Q: A tryptophan sits in a loop of the target, beside a patch rich in acidic side chains. What protein is this, and what is the binder?

A: The target is [ribosomal protein bS18]-alanine N-acetyltransferase from Eubacteriales, and the binder is a nanobody. All structures and binding changes here are computed, and none is confirmed by measurement.

Q: These are the starting sequences, numbered sequentially rather than by an antibody scheme.

Target: MPLIRPMCLEDLTEITYWEPILFGLSAWSREDYEQEMTENPFSHYFIAEVDGRIAGYLGVYLAYEHAEILTLATIPDYQRQGIARSLLHHAFDLARQAGCQVMSLEVRQSNQRAIALYQSEGFARVAVRKNYYADHEHADLMIKEMRENG

Nanobody: QVQLQESGGGLVQAGGSLRLSCAASEHISALKAAGWFRQAPGKEREFVAAIKLRNDYTYYADSVKGRFTISRDNAKRTQYLQMSSLKPEDTAVYYCAAGYARGLLDVPELYQYWGQGTQVTVSS

Predicted structure:
Amino acid sequence: MPLIRPMCLEDLTEITYWEPILFGLSAWSREDYEQEMTENPFSHYFIAEVDGRIAGYLGVYLAYEHAEILTLATIPDYQRQGIARSLLHHAFDLARQAGCQVMSLEVRQSNQRAIALYQSEGFARVAVRKNYYADHEHADLMIKEMRENG
Amino acid sequence: QVQLQESGGGLVQAGGSLRLSCAASEHISALKAAGWFRQAPGKEREFVAAIKLRNDYTYYADSVKGRFTISRDNAKRTQYLQMSSLKPEDTAVYYCAAGYARGLLDVPELYQYWGQGTQVTVSS
């Protein structure tokens, strides 16, 4: 089970090494992360650790009744070990604590593994954003209702 | 505090065009979206158009697709709504907005900064 902790500026050297490998043209720069961590009052970033090593990372946006997954990544050596699901559950807990009613995300249509994960966790496709990415790939907009009835 | 000010509203004949402008009093590099909403008398505020500031992705309400274009000029800290083929149904007060909205661009609660509004009246 990973240890989940807040991201700090010292993490950015490793995270920005992985960004282009994991996200290609959609990669965030160090400056993007610094801006998010210092100037965006609604965003929150986390690290998943396994044996003291970074195994994955998460960005989540929380505002009013709405939450959004900003980024969700698993380092290649840690893939298929439940890291992304653990980070996603952490995001759900944060959204519930904040009183959010819905969570949204955007995902490349070609990323079938991520889409399957999100669907298994209660996200449903609600729209397509055509030519959303720099290489003109479409994005799926997916939404999860955060309410859980007893 | 960022202040937003709309201009360019007025009276126009059906089929005509207007360009609305929205100037920001300062630049905030962490803002993620700019948008336009409108409200006709007796109706709820409705989404018109939005632009994501990182990649210039634009999103439009179905009622305005193909007729309205949102754009921006970072150097002037200004966003624009070019309206063409105007219809009497477009008559409303138009509000510009900016904020940290990212995935849900048509939800007004996700925009933190709002202008005071400019009236657009389309005569038949």

In the first round, where does p.Lys52Tyr/p.Arg102Tyr land relative to the parent sequence, meaning the best design so far?

A: On par in the predictions, so the parent stays. In CDR2, Tyr52 replaces a salt bridge to target Glu106 with hydrogen bonds to Glu106 and Arg129. In CDR3, Tyr102 gives up target Glu36 and Trp28, keeps Leu70 and gains a backbone hydrogen bond to Glu68. Gains and losses may cancel.

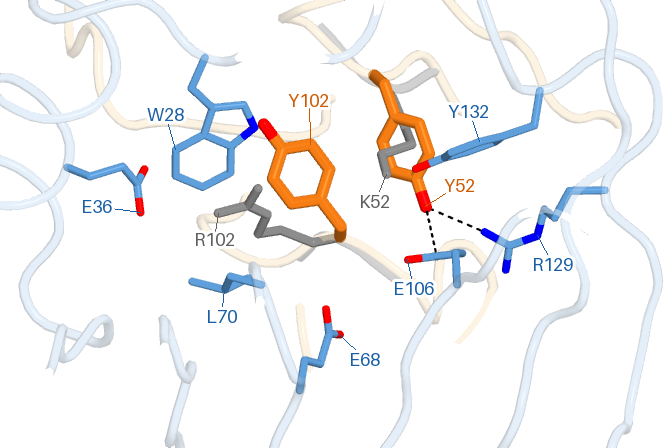
The p.Lys52Tyr/p.Arg102Tyr mutations near target Glu36, Glu68 and Glu106, with old side chains gray, new ones orange and target residues blue. Throughout, dashed lines are the polar contacts of just the one model drawn; the text follows the consensus of the predictions, so the two can differ.

Q: Would p.Lys32Arg/p.Leu105Tyr/p.Leu110Tyr help or hurt?

A: Hurt, by prediction. Arg32 preserves CDR1's salt bridge to target Glu36, and Tyr110 adds a hydrogen bond to target His66. However, binder residue 105 shifts from target Arg129 to Tyr132, and binder Lys52 loses its salt bridge to Glu106. The bulkier side chains may unsettle CDR2's fit.

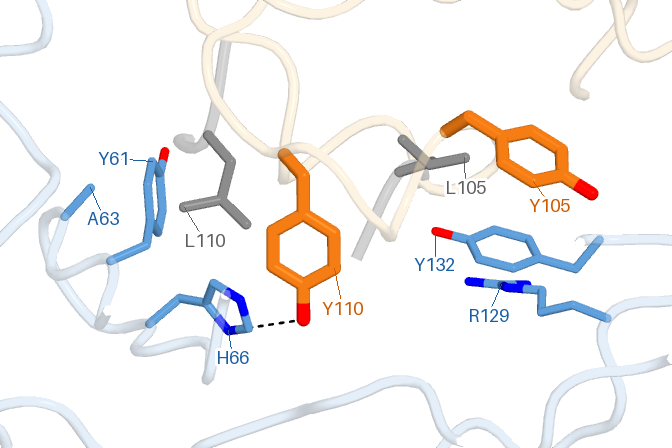
The p.Leu105Tyr/p.Leu110Tyr mutations beside target His66, Arg129 and Tyr132.

Q: Can p.Arg102Asn be regarded as beneficial?

A: Yes, it is predicted to be beneficial and joins the parent sequence. Arginine reaches target Trp28, Leu70 and Glu36, whereas asparagine lies against Glu68 and hydrogen-bonds to it. A short amide suited to that strand glutamate seems worth more than the longer reach and its salt bridge.

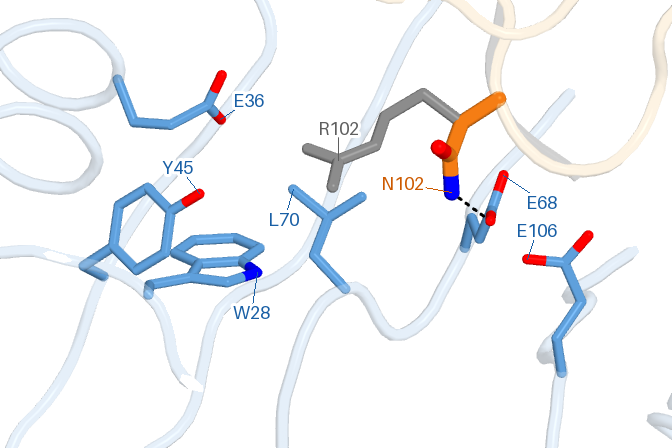
The p.Arg102Asn mutation among target Trp28, Glu36, Glu68 and Leu70.

Q: Does p.Asn102Ile/p.Gly103Gln make the binder stick better?

A: No, predicted binding is far worse. Ile102 touches target Tyr61, Glu68 and Leu70, but its side chain cannot hydrogen-bond. Gln103 bonds to target Glu106 and Arg129, while the backbone bonds made by glycine disappear. Leaving Glu68 without these polar partners is a plausible cost.

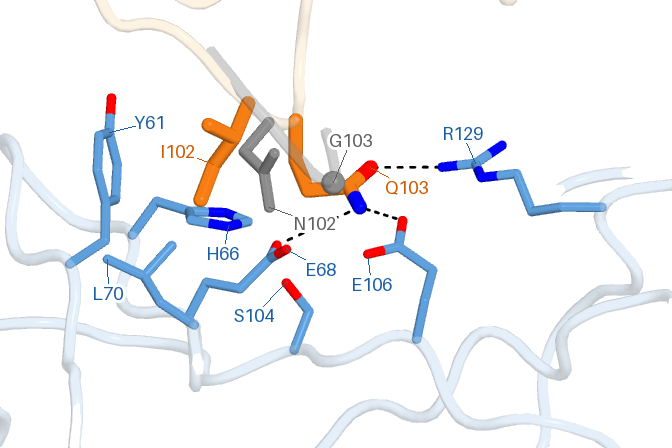
The p.Asn102Ile/p.Gly103Gln mutations near target Glu68, Glu106 and Arg129.

Q: Is p.Ile28Thr/p.Ala30Ser/p.Asn102Arg an upgrade over the parent sequence?

A: No, it is a predicted downgrade. In CDR1, Thr28 loses a faint contact with target Glu39, and Ser30 keeps Glu39 but drops Asn40. Arg102 again trades target Glu68 for Glu36 and Leu70. That reverses the earlier gain and probably contributes, though the CDR1 mutations may too.

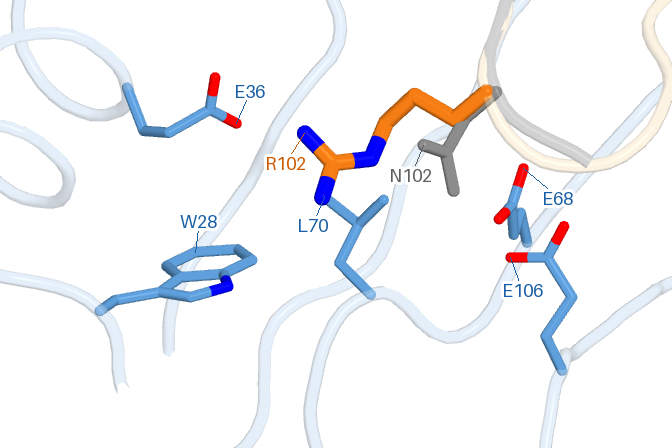
The p.Asn102Arg mutation among target Glu36, Glu68 and Leu70.

Q: Should p.Ser29Lys/p.Gly103Leu/p.Val107Leu be avoided?

A: No, it boosts predicted binding, and all three mutations carry forward. Leu103 keeps the backbone bond to target Glu68, loses the one to Arg129, and nestles against target Ser104, Leu105, Glu106 and Leu141. Lys29 touches target Gln35 without serine's hydrogen bonds, and Leu107 only grazes His66. Filling the space beside glycine is an appealing explanation, but this round does not isolate it.

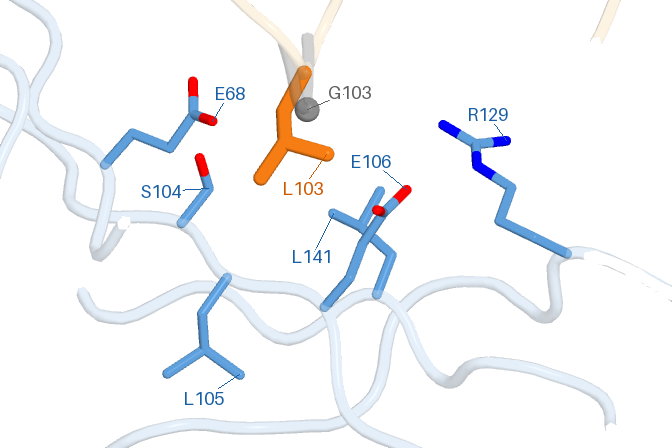
The p.Gly103Leu mutation against target Glu68, Ser104, Glu106 and Leu141.

Q: Where does p.Ala30Leu/p.Leu107Tyr/p.Leu110Gln land?

A: Level with the parent in the predictions, so it is not kept. Leu30 reaches target Gln35 but loses a backbone hydrogen bond to Glu39. Tyr107 meets target His66 more fully, and Gln110 touches it as leucine does. The extra contact brings no net benefit.

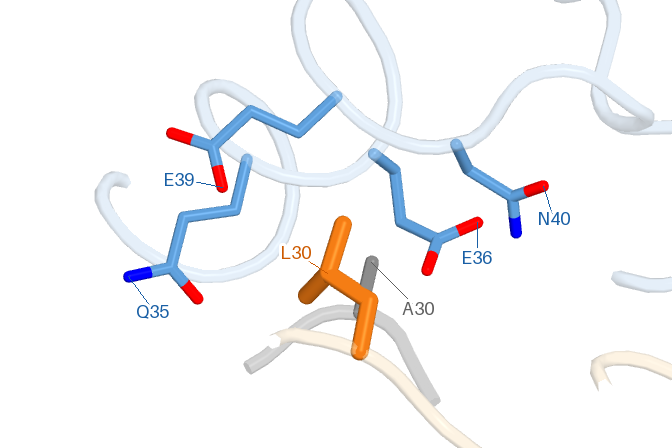
The p.Ala30Leu mutation beside target Gln35, Glu39 and Asn40.

Q: Would p.Leu104His help or hurt?

A: It is expected to hurt. The binder's leucine lightly brushes target His66, Ser104, Leu141 and Ile143, while histidine concentrates on Ser104 and hydrogen-bonds to it. This partly greasy patch may prefer a nonpolar neighbor, even a loosely fitting one.

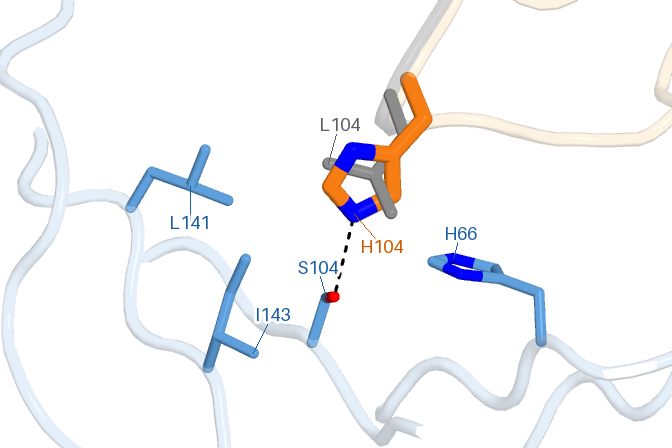
The p.Leu104His mutation near target His66, Ser104, Leu141 and Ile143.

Q: Is p.Asn55Leu/p.Tyr57His beneficial?

A: No, it is computed to be detrimental. Leu55 loses asparagine's slight touch on target Tyr132. Binder Tyr57 lies across target Arg129 and Tyr132 and bonds to the backbone of Lys130, whereas histidine engages only Tyr132. The smaller ring may be unable to span this stretch.

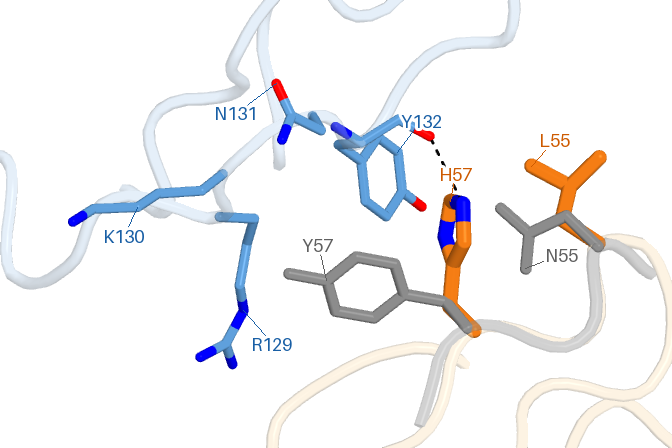
The p.Asn55Leu/p.Tyr57His mutations beside target Arg129, Lys130 and Tyr132.

Q: Does p.Ala30Ser/p.Tyr57Ser make the binder stick better?

A: No, modelled binding falls sharply. Ser30 stays against target Glu39 and Asn40, but Ser57 loses Arg129 and Lys130 and scarcely reaches Tyr132. The missing aromatic ring is the likelier cause.

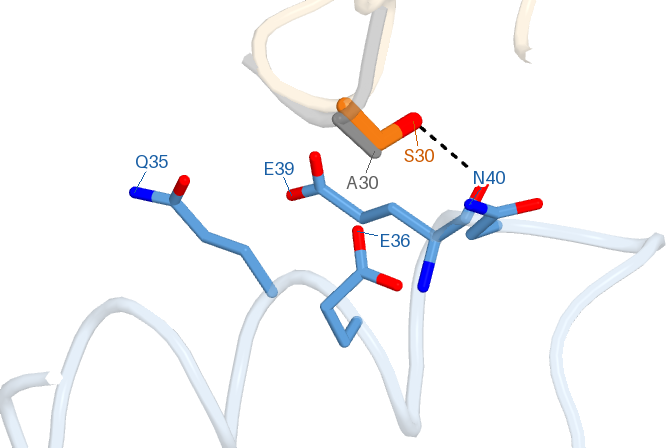
The p.Ala30Ser mutation near target Glu39 and Asn40.

Q: Is p.Tyr100His an upgrade?

A: No, the predictions make it a downgrade. Tyrosine in CDR3 covers the target loop formed by Asn40, Pro41 and Phe42, and histidine misses Pro41. A smaller, more polar ring presumably suits the proline and phenylalanine surface less well.

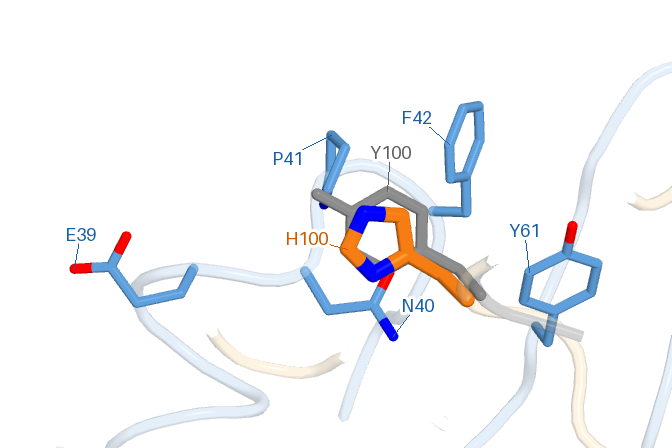
The p.Tyr100His mutation against target Asn40, Pro41 and Phe42.

Q: Should p.Leu53Phe be avoided?

A: No, predicted binding improves, and it enters the parent sequence. Neither side chain at this CDR2 position touches the target steadily, so direct contacts do not explain the gain. Binder Asn55 regains a hydrogen bond to the backbone of target Tyr132, which could reflect a shift in the loop.

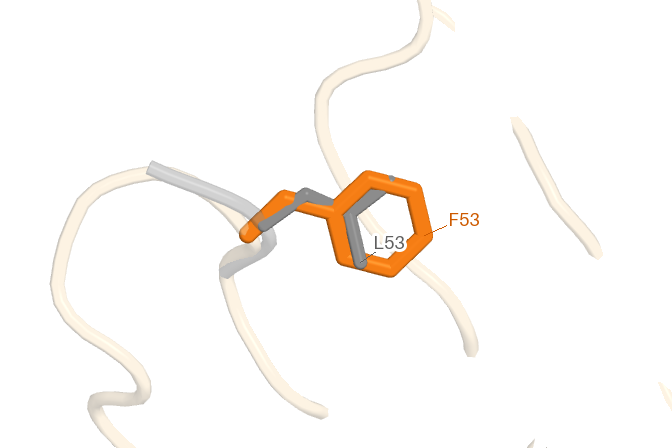
The p.Leu53Phe mutation, with no target residue close enough to be drawn.

Q: Where does p.Ala30Ser land on its own?

A: About even by prediction, so alanine stays. Serine keeps the contacts with target Glu39 and Asn40 and adds a hydrogen bond to the Glu39 backbone, without evident benefit. This strengthens the inference that p.Tyr57Ser drives the large loss when the two are paired.

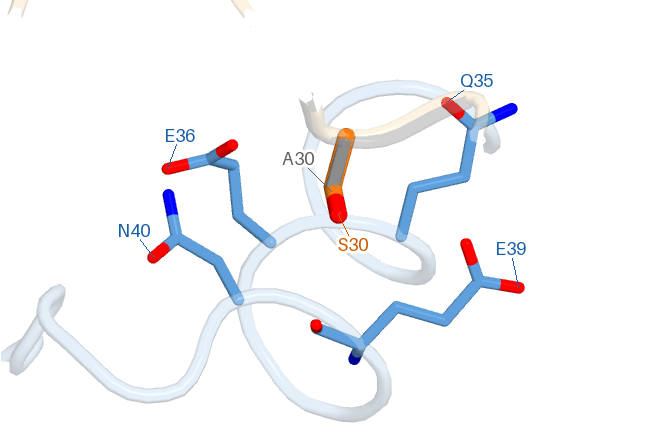
The p.Ala30Ser mutation beside target Gln35, Glu39 and Asn40.

Q: Would p.Tyr57Glu/p.Tyr100Leu/p.Leu104His help or hurt?

A: Hurt, and badly, according to the predictions. The binder has no reliable modelled placement, so new contacts cannot be described. The mutations remove the rings facing the target's Tyr132 and Phe42 loops and repeat an unfavorable histidine, but their shares of the loss are unknown.

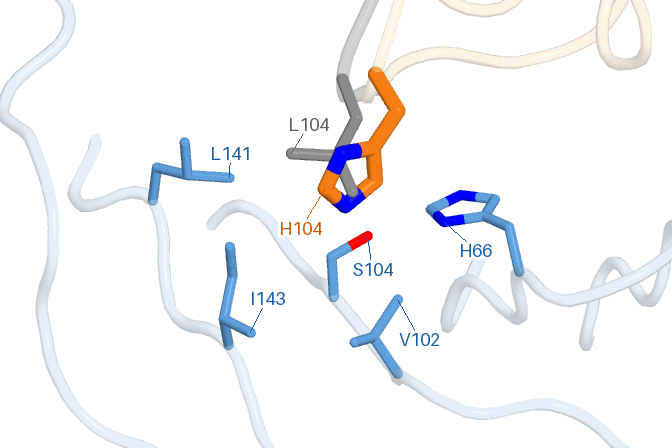
The p.Leu104His mutation with target His66, Ser104, Leu141 and Ile143.

Q: Can p.Tyr100Phe be regarded as beneficial?

A: No, it is predicted to be inconsequential, and tyrosine stays. Phenylalanine covers target Asn40, Pro41 and Phe42 just as tyrosine does. Taken with the histidine result, this suggests that the six-membered ring matters and the hydroxyl is dispensable.

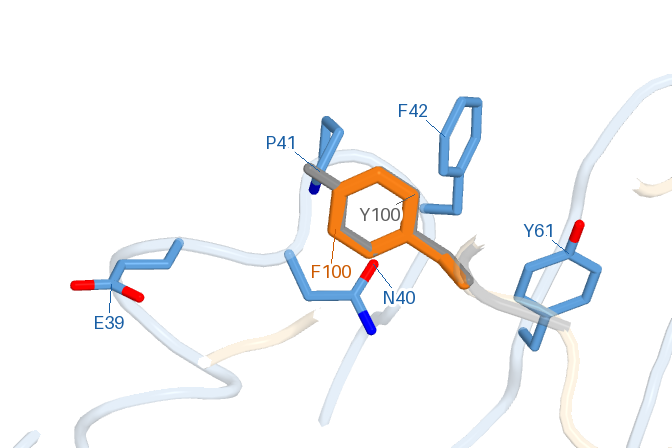
The p.Tyr100Phe mutation against target Asn40, Pro41 and Phe42.

Q: Does p.Leu103His/p.Leu107Ile make the binder stick better?

A: Yes, predicted binding improves, and both mutations carry forward. His103 keeps leucine's contacts, adds a hydrogen bond to target Ser104 and restores the backbone bond to Arg129. Ile107 sits more firmly against target His66. Histidine may suit this partly polar hollow by both filling it and bonding within it, though either mutation could supply the gain.

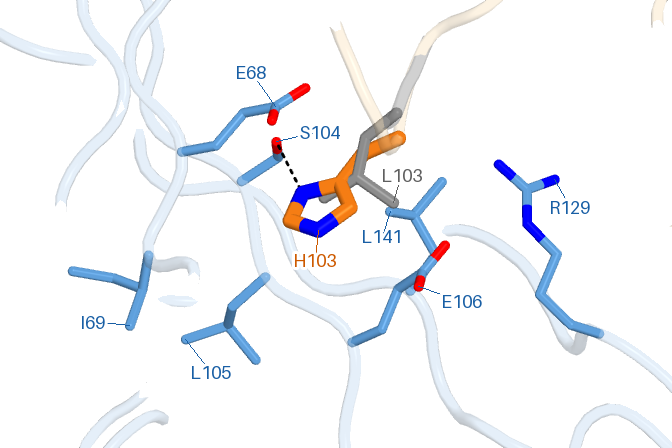
The p.Leu103His mutation among target Glu68, Ser104, Glu106 and Arg129.

Q: Is p.Lys52Val/p.Asn102Tyr an upgrade?

A: No, it is a computed downgrade. Val52 loses lysine's salt bridge to target Glu106 and hydrogen bond to Tyr132. Tyr102 touches target Leu70 and keeps the backbone bond to Glu68, but lacks asparagine's side-chain bond. Binder Arg54 also loses its salt bridge to Asp32. Fewer polar partners for the target's acids probably explain the drop.

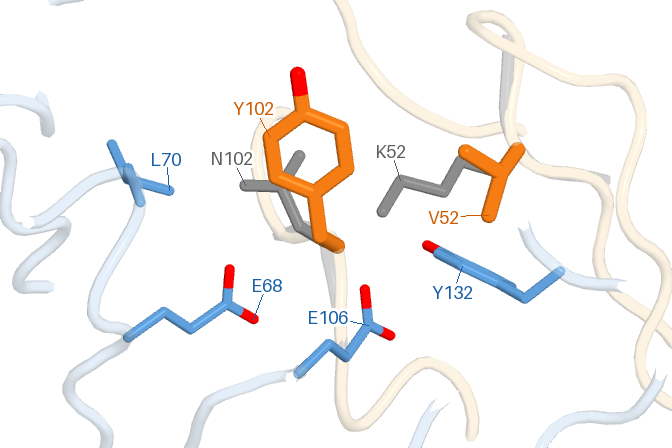
The p.Lys52Val/p.Asn102Tyr mutations near target Glu68, Leu70, Glu106 and Tyr132.

Q: Should p.Tyr100Pro/p.Ala101Asp/p.Leu104Val be avoided?

A: Yes, predicted binding drops steeply, and no dependable bound arrangement emerges. In the parent, these positions meet the target's Phe42 loop, Tyr61 and Ile143, respectively. Proline removes the aromatic ring and constrains the backbone, aspartate brings negative charge to an acidic surface, and valine shortens the reach. Any of these could contribute.

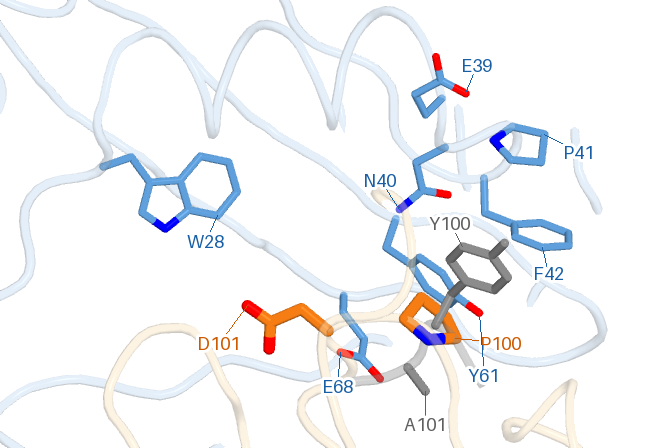
The p.Tyr100Pro/p.Ala101Asp mutations near target Pro41, Phe42, Tyr61 and Glu68.

Q: Which design comes out best overall?

A: The one carrying p.Ser29Lys/p.Leu53Phe/p.Arg102Asn/p.Gly103His/p.Val107Ile. It is predicted to bind far better than the starting nanobody, with a confidently modelled interface.

Its sequence: QVQLQESGGGLVQAGGSLRLSCAASEHIKALKAAGWFRQAPGKEREFVAAIKFRNDYTYYADSVKGRFTISRDNAKRTQYLQMSSLKPEDTAVYYCAAGYANHLLDIPELYQYWGQGTQVTVSS

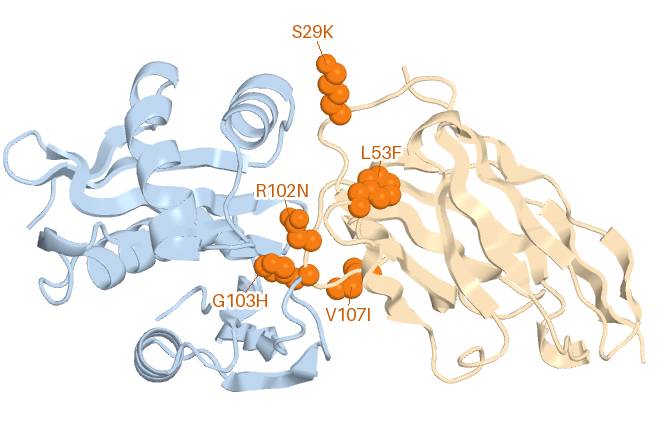
The whole final complex, with the target pale blue, the binder pale orange and side chains that differ from the start as orange spheres.

Q: What does this target want from a binder?

A: At the center, the predictions favor a short amide at binder position 102, bonding to target Glu68, next to a residue at 103 that fills the hollow by target Ser104 while keeping its own backbone bond to Glu68. Histidine does this in the best design, although its benefit is not separated from that of Ile107 against target His66.

On the flanks, they favor tyrosine or phenylalanine at binder position 100 for the target's Pro41 and Phe42, tyrosine at 57 across target Arg129 and Tyr132, and leucine at 104 near target Ile143. The binder's Lys32, Lys52 and Arg54 pair with target Glu36, Glu106 and Asp32, though none is tested alone. Phenylalanine is favored at binder position 53, apparently for indirect reasons, and position 30 accepts alanine or serine.

The predictions discourage shrinking the binder's rings at 57 and 100, placing histidine at 104, or returning to arginine at 102. They also show that an added hydrogen bond or salt bridge is not enough to make a design better.